The target was a bacterial AlpA family phage regulatory protein.

Target sequence: MAQRKPSFPEFGFVRLPQILACIPICESAWWEGCRTGRYPKPVKLGPRTTAWRVEDIRELIERLGNGEANVR

Starting nanobody, numbered sequentially along the chain: QLQLQESGPGLVKPSETLSLTCTVSGGSISIPGYLWSWIRQPPGKGLEWIGHILGNGIAVYNPSLKNRVTISVDTSKNQFSLKLSSVTAADTAVYYCARVDVLRRRLDSRGQGTLVTVSS

Here is the predicted structure of the unmutated complex.
Amino acid sequence: MAQRKPSFPEFGFVRLPQILACIPICESAWWEGCRTGRYPKPVKLGPRTTAWRVEDIRELIERLGNGEANVR
Amino acid sequence: QLQLQESGPGLVKPSETLSLTCTVSGGSISIPGYLWSWIRQPPGKGLEWIGHILGNGIAVYNPSLKNRVTISVDTSKNQFSLKLSSVTAADTAVYYCARVDVLRRRLDSRGQGTLVTVSS
């Protein structure tokens, strides 16, 4: 398979399907995490359009990846 | 089983760019749920994360290395790479590539590491 362009823009917003492609949990677990603060809160882009700031998703990814290295 | 192997020059001159490649075998870099990471251990110091990249090309970097680091992925070769620009002696370290299980928040595979020395 040839090299692919990244699915997230460098800046801006991503929708839930793009997030779940990277963090493969069920939709209800994602929303529960958003409610409890485990995952970043969404932003309303319009009345029926909910998205997440790419910066917030990048920070989540950093947090998820860095915990094991800090143990040493 | 999944194997990770670092490759690249072991000696880099100051101000130049350190360039390493991690070749992944026994698994696909495109599988979601994993981060592909570069870590390093300078002599006498602990492990330091350099950055993480997802198979789709989204990367996050250690703020202390800020604008000097780029991590990229080549899914067709099942590889990911590190470039660290403008190196100094402080960048001398053993460099490791690794896979992190996102949901378990743990490093589940790591390469053997490669020493990169920055020296004039």

All the structures and binding outcomes described here were predicted by computation, and none was measured.

## Candidate 1: L103F

L103 sat in the binder's CDR3 and had no assignable partners, because the starting design could not be placed reliably on the target. Introducing L103F was predicted to weaken binding. The placement remained uncertain, so there were no contacts to explain why the larger, aromatic side chain fared worse. Leucine stayed.

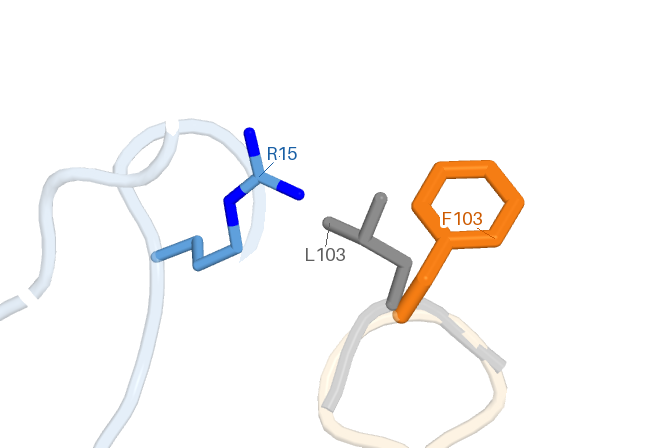
L103F near target R15, with the old binder laid onto the new pose, the old side chain gray, the new one orange and the target blue. Each close-up shows one of several predicted models, with close polar atoms joined by dashes; a bond that most other predictions lack is treated as absent in the text.

## Candidate 2: V60I

V60I added a carbon to a CDR2 valine whose partners were likewise unknown. This variant gave a loss in predicted affinity against the starting design. Neither had a trustworthy binding mode, which left the cause open, and valine was retained.

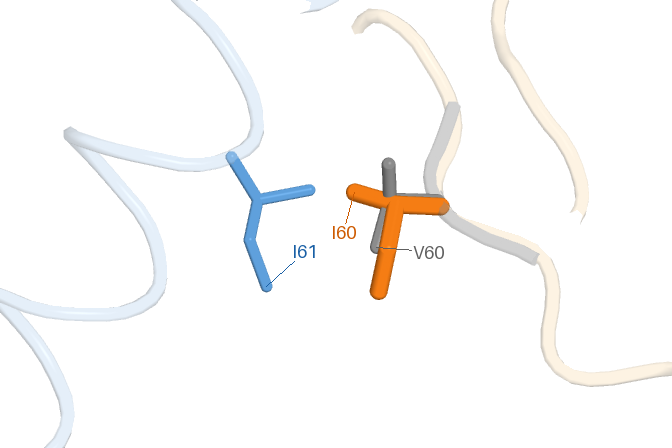
V60I near target I61, with the old binder laid onto the new pose.

## Candidate 3: I58L

I58L rearranged a CDR2 side chain, as yet without defined contacts, while keeping its size and hydrophobicity. I'd call it a winner for predicted binding, and it became the best design so far. The nanobody now took up a credible position, with L58 against target F8 and R58. Leucine's shape probably suited the space by that aromatic ring and arginine stem better than isoleucine's did.

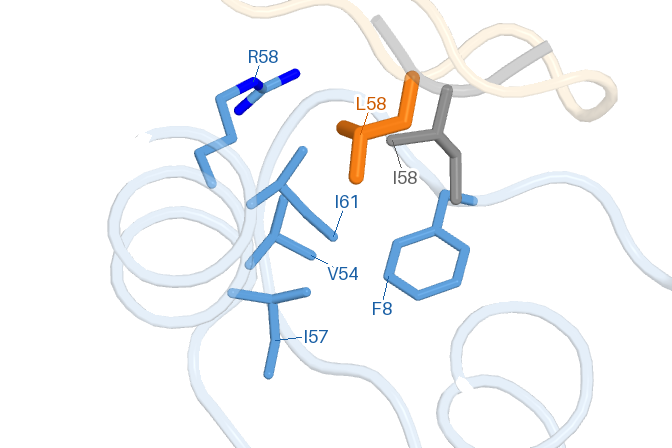
I58L among target F8, V54, I57, R58 and I61.

## Candidate 4: G33L

G33L put a bulky side chain on a CDR1 glycine whose backbone hydrogen-bonded to the backbone of target C22. In the model, it left the binder far worse at binding, and it was dropped. The complex lost its defined arrangement. Such a bond brings the main chains close together, so leucine may have lacked room or disfavored a conformation open to glycine.

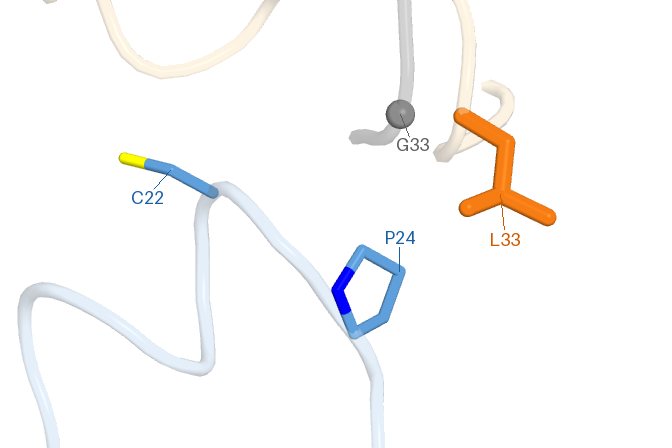
G33L beside target C22 and P24.

## Candidate 5: L58D

L58D replaced the CDR2 leucine lying against target F8 and R58 with a short, acidic residue. With this mutation, binding was predicted to weaken sharply, so leucine stayed. No reliable pose remained. Although an arginine was nearby, the cost of stripping water from a carboxylate beside the target's phenylalanine probably outweighed any charge attraction.

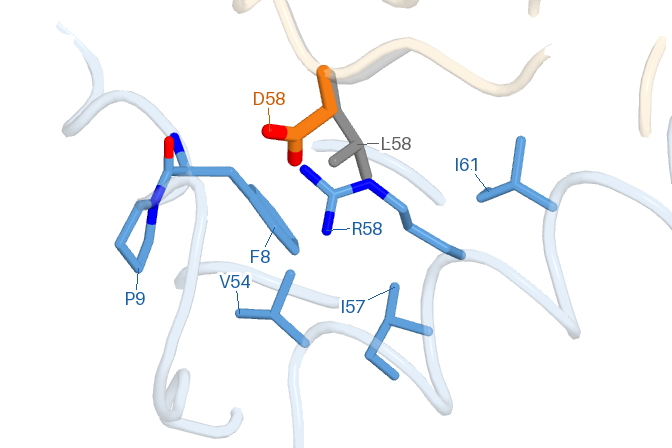
L58D laid onto the earlier design's pose, with target F8, P9, V54, I57, R58 and I61.

## Candidate 6: H52D

H52 in CDR2 rested on target G65 and hydrogen-bonded to target N66, where a helix gave way to a loop. The H52D variant showed a large loss in predicted affinity and was set aside. It could not be positioned with confidence. Aspartate may have been too short to keep the hydrogen bond, and it offered no ring to cover the glycine.

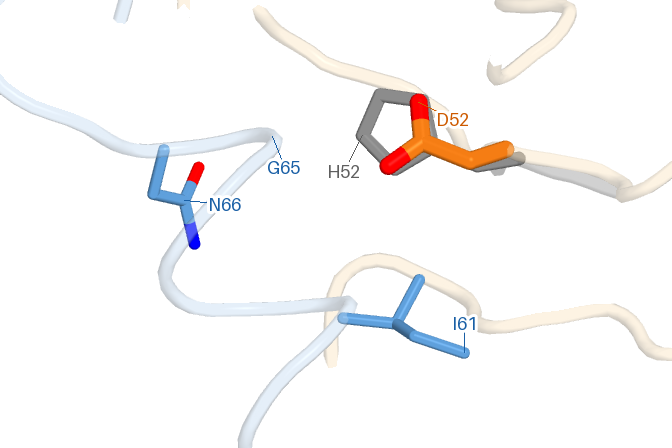
H52D near target I61, G65 and N66.

## Candidate 7: L103E

L103E placed a negative charge in CDR3, where leucine now leaned on target I25. I'd call it a heavy loser for predicted binding, and it was not kept. The binding mode became uncertain. A carboxylate is a poor companion for isoleucine, so a lost hydrophobic contact seemed likely. The earlier phenylalanine result, though from a poorly defined complex, suggested that shape mattered too.

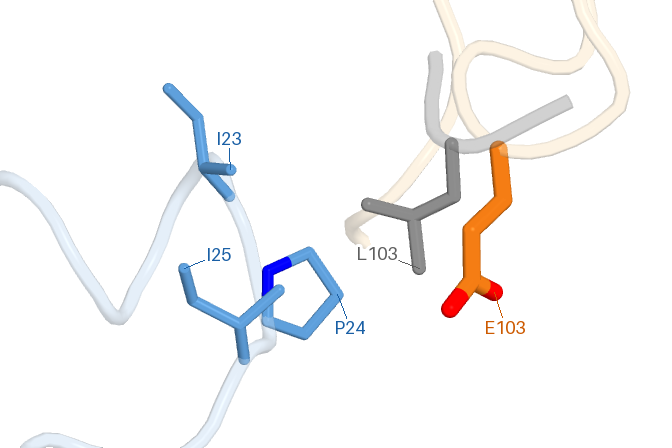
L103E laid onto the earlier design's pose, beside target I23, P24 and I25.

## Candidate 8: L54I

L54I moved the branch point of a CDR2 leucine that bridged target C22 and I61. As modelled, it left the binder much worse at binding, and leucine was retained. No dependable placement survived. Since size and hydrophobicity were unchanged, I suspect that branching next to the backbone crowded the loop or spoiled the reach to both target helices.

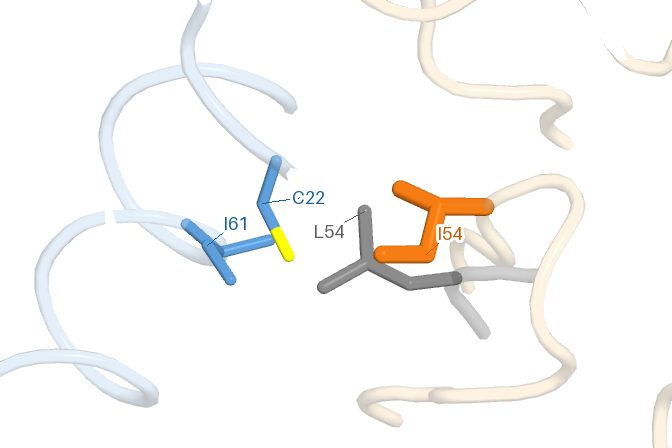
L54I with target C22 and I61.

## Candidate 9: R106N

R106N removed a positive charge from CDR3, where arginine only grazed target N70. With asparagine introduced, binding was predicted to stay about the same, and the best design so far kept its arginine. N106 made no persistent contact with the target. The position appeared peripheral enough to tolerate a shorter, neutral side chain.

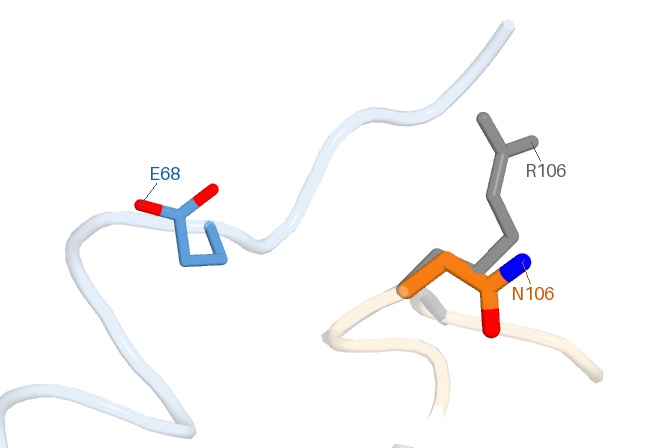
R106N near target E68.

## Candidate 10: V60I alongside L58

V60I came up again, this time in a design whose CDR2 valine nestled against target R58, I61 and E62. The variant brought a loss in predicted affinity and was discarded. Its position on the target was no longer clear. Valine may already have filled the space against this helix, which would fit isoleucine faring worse in both backgrounds.

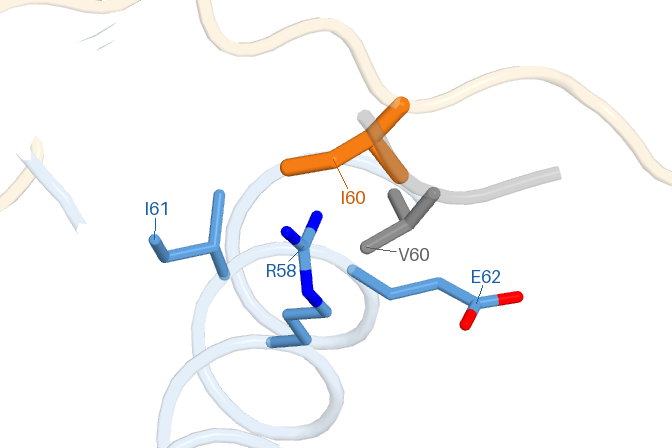
V60I beside target R58, I61 and E62.

## Candidate 11: V102M

V102M lengthened a CDR3 side chain that touched target L64. I'd count it a winner for predicted binding, and it joined L58 in the best design so far. M102 kept that contact and also reached target I23, while binder P32 gained contact with target C22. The flexible methionine plausibly spanned a hydrophobic patch too wide for valine.

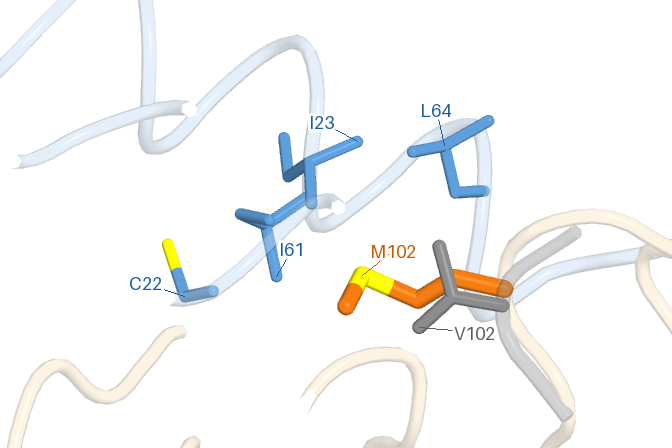
V102M among target C22, I23, I61 and L64.

## Candidate 12: N56Y

N56Y put an aromatic ring on a CDR2 position that lay against target F8. In the model, the binder appeared no better or worse at binding, so asparagine stayed. Y56 contacted target P6 and S7 and formed a main-chain hydrogen bond with the backbone of target F8, which binder L54 now touched too. The contacts alone did not explain why these additions brought no net benefit.

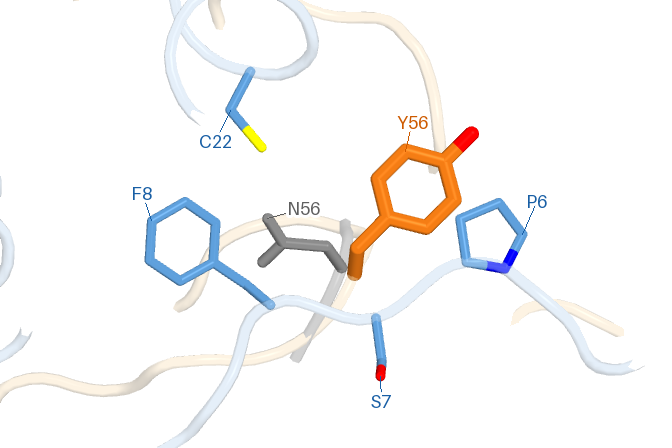
N56Y with target P6, S7, F8 and C22.

## Candidate 13: L58W

L58W greatly enlarged the CDR2 side chain adjoining target F8 and R58. Introducing it was predicted to weaken binding, and it was not carried forward.

W58 touched target S7, F8, R58 and I61 and hydrogen-bonded to the F8 backbone. Binder H52 gained packing with target N66, and binder N56 a hydrogen bond to the target P6 backbone. However, binder L54 lost target I61, and the binder's A59 backbone lost its bond to target R58. The bulky indole may have won its contacts by prying neighbors away from the helix.

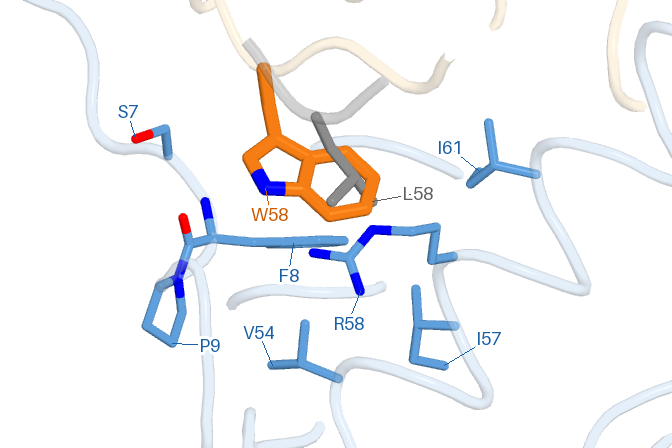
L58W among target S7, F8, P9, V54, I57, R58 and I61.

## Candidate 14: H52Q

H52Q substituted a neutral amide for the CDR2 histidine that covered target G65 and hydrogen-bonded to target N66. This variant suffered a steep loss in predicted affinity, so histidine stayed. Q52 merely brushed target I61, E62 and G65, and the hydrogen bond was gone. With aspartate also faring badly, polarity alone seemed insufficient; the rigid ring probably supplied both packing and bonding geometry.

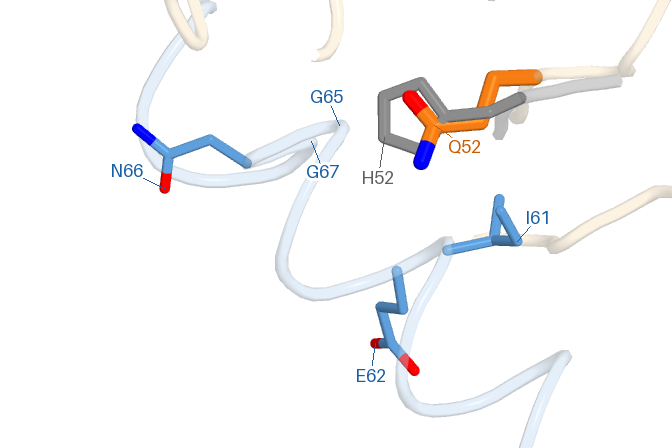
H52Q near target I61, E62, G65, N66 and G67.

## Candidate 15: L58T

L58T put a small, hydroxyl-bearing residue where the CDR2 leucine met target F8 and R58. I'd call it a winner for predicted binding, and with M102 it formed the best design so far.

T58 lay against target F8 and hydrogen-bonded to its backbone. Binder L54 also reached that phenylalanine, while binder N56 gained packing and a backbone-directed hydrogen bond at target P6. Threonine probably let CDR2 settle against this loop, offering a hydrogen bond without tryptophan's bulk or aspartate's charge.

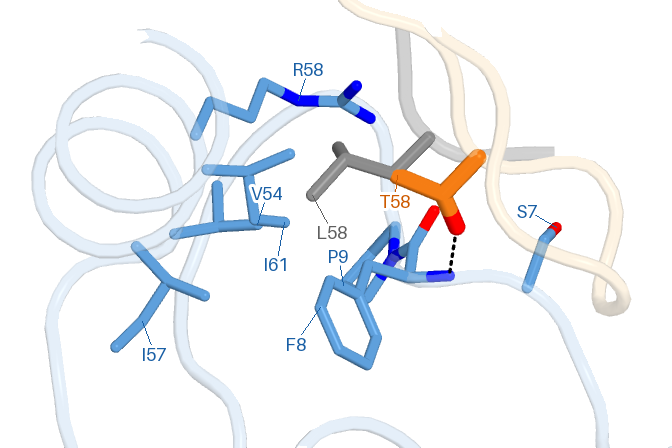
L58T among target S7, F8, P9, V54, I57, R58 and I61.

## Candidate 16: P32R

P32R replaced a CDR1 proline seated on target C22 and P24. In the model, it left the binder far worse at binding, and proline was kept. The complex no longer had a convincing geometry. A long, charged side chain probably suited this nonpolar patch poorly, and losing proline's rigidity may have unsettled the backbone bond made by neighboring binder G33.

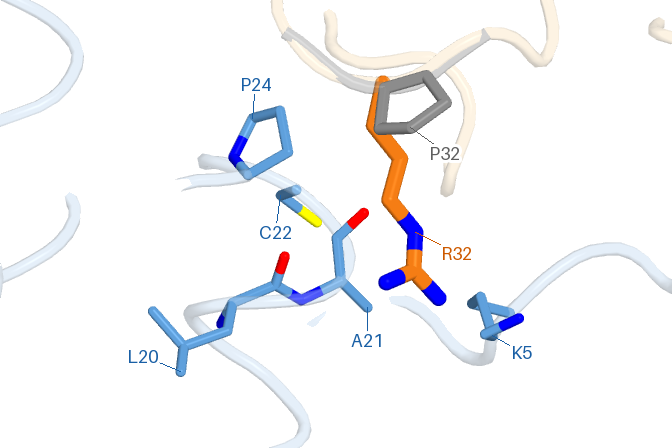
P32R laid onto the earlier design's pose, with target K5, L20, A21, C22 and P24.

## Candidate 17: G33A

G33A added just a methyl group to the CDR1 glycine bonded to the backbone of target C22. With alanine in place, binding was predicted to weaken greatly, so glycine remained. The nanobody could not be placed reliably. Together with the leucine result, this suggested either no room for a side chain or a backbone conformation that needed glycine.

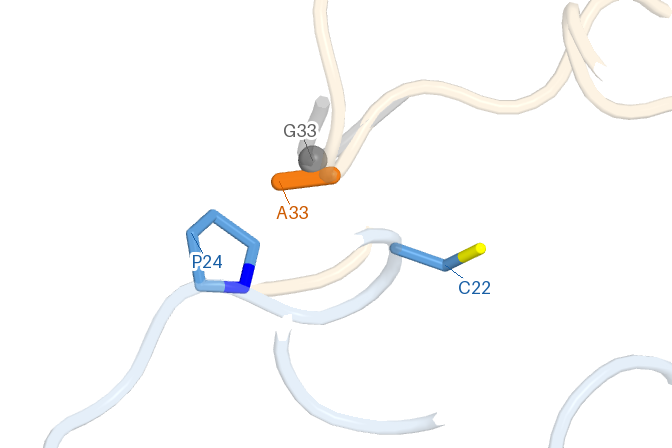
G33A laid onto the earlier design's pose, beside target C22 and P24.

## Candidate 18: V100I

V100I enlarged a CDR3 valine in only glancing contact with target L64 and G65. The variant showed a large loss in predicted affinity and was rejected. It had no well-defined binding mode. Such light contacts did not explain so large an effect, although the extra carbon might have disturbed the packing that supported CDR3.

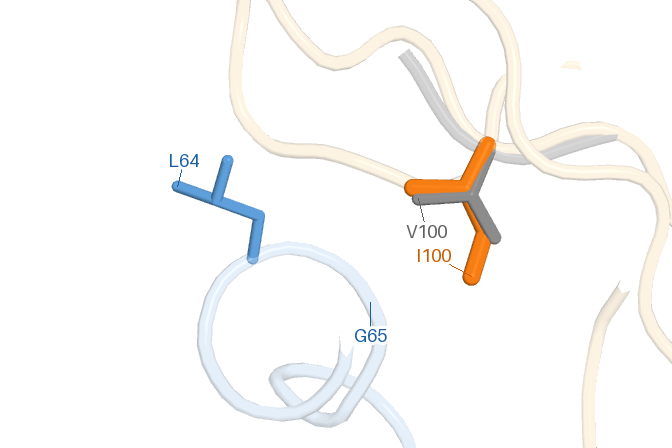
V100I laid onto the earlier design's pose, near target L64 and G65.

## The final design and what the target favors

The best design overall was candidate 15, carrying I58T + V102M relative to the start. Its predicted binding was far better than the starting nanobody's, although confidence in the modelled interface was only moderate.

Final sequence: QLQLQESGPGLVKPSETLSLTCTVSGGSISIPGYLWSWIRQPPGKGLEWIGHILGNGTAVYNPSLKNRVTISVDTSKNQFSLKLSSVTAADTAVYYCARVDMLRRRLDSRGQGTLVTVSS

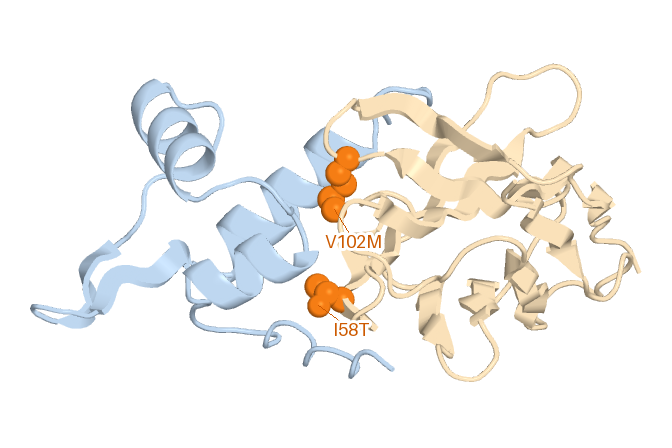
The whole final complex, with the target pale blue, the binder pale orange and the side chains changed by I58T + V102M as orange spheres.

The predictions favored a closely fitted CDR2 spanning the target's N-terminal loop and the helix bearing target R58 through G65. At binder position 58, a small, neutral hydrogen-bonding residue did best: threonine beat leucine, which beat isoleucine, tryptophan and aspartate. Binder H52 supplied a ring and a hydrogen bond at target G65 and N66, binder L54 linked target F8, C22 and I61, and compact binder V60 fitted against the helix.

In CDR1, the predictions favored P32 and G33 for a close approach to target C22. In CDR3, they favored nonpolar side chains of particular shapes: valine at 100, methionine at 102 reaching target I23 and L64, and leucine at 103 against target I25. Binder L35, W49, A59 and R105 also contacted the target but were never varied, while positions 56 and 106 each tolerated the mutation tried.

The changes to avoid, on these predictions, were any side chain at binder position 33, charge at the nonpolar contacts, loss of the H52 ring, and extra bulk at 58, 60 or 100. Even conservative swaps to isoleucine at 54, 60 and 100 cost predicted affinity, so exact fit appeared to matter more than added hydrophobic surface.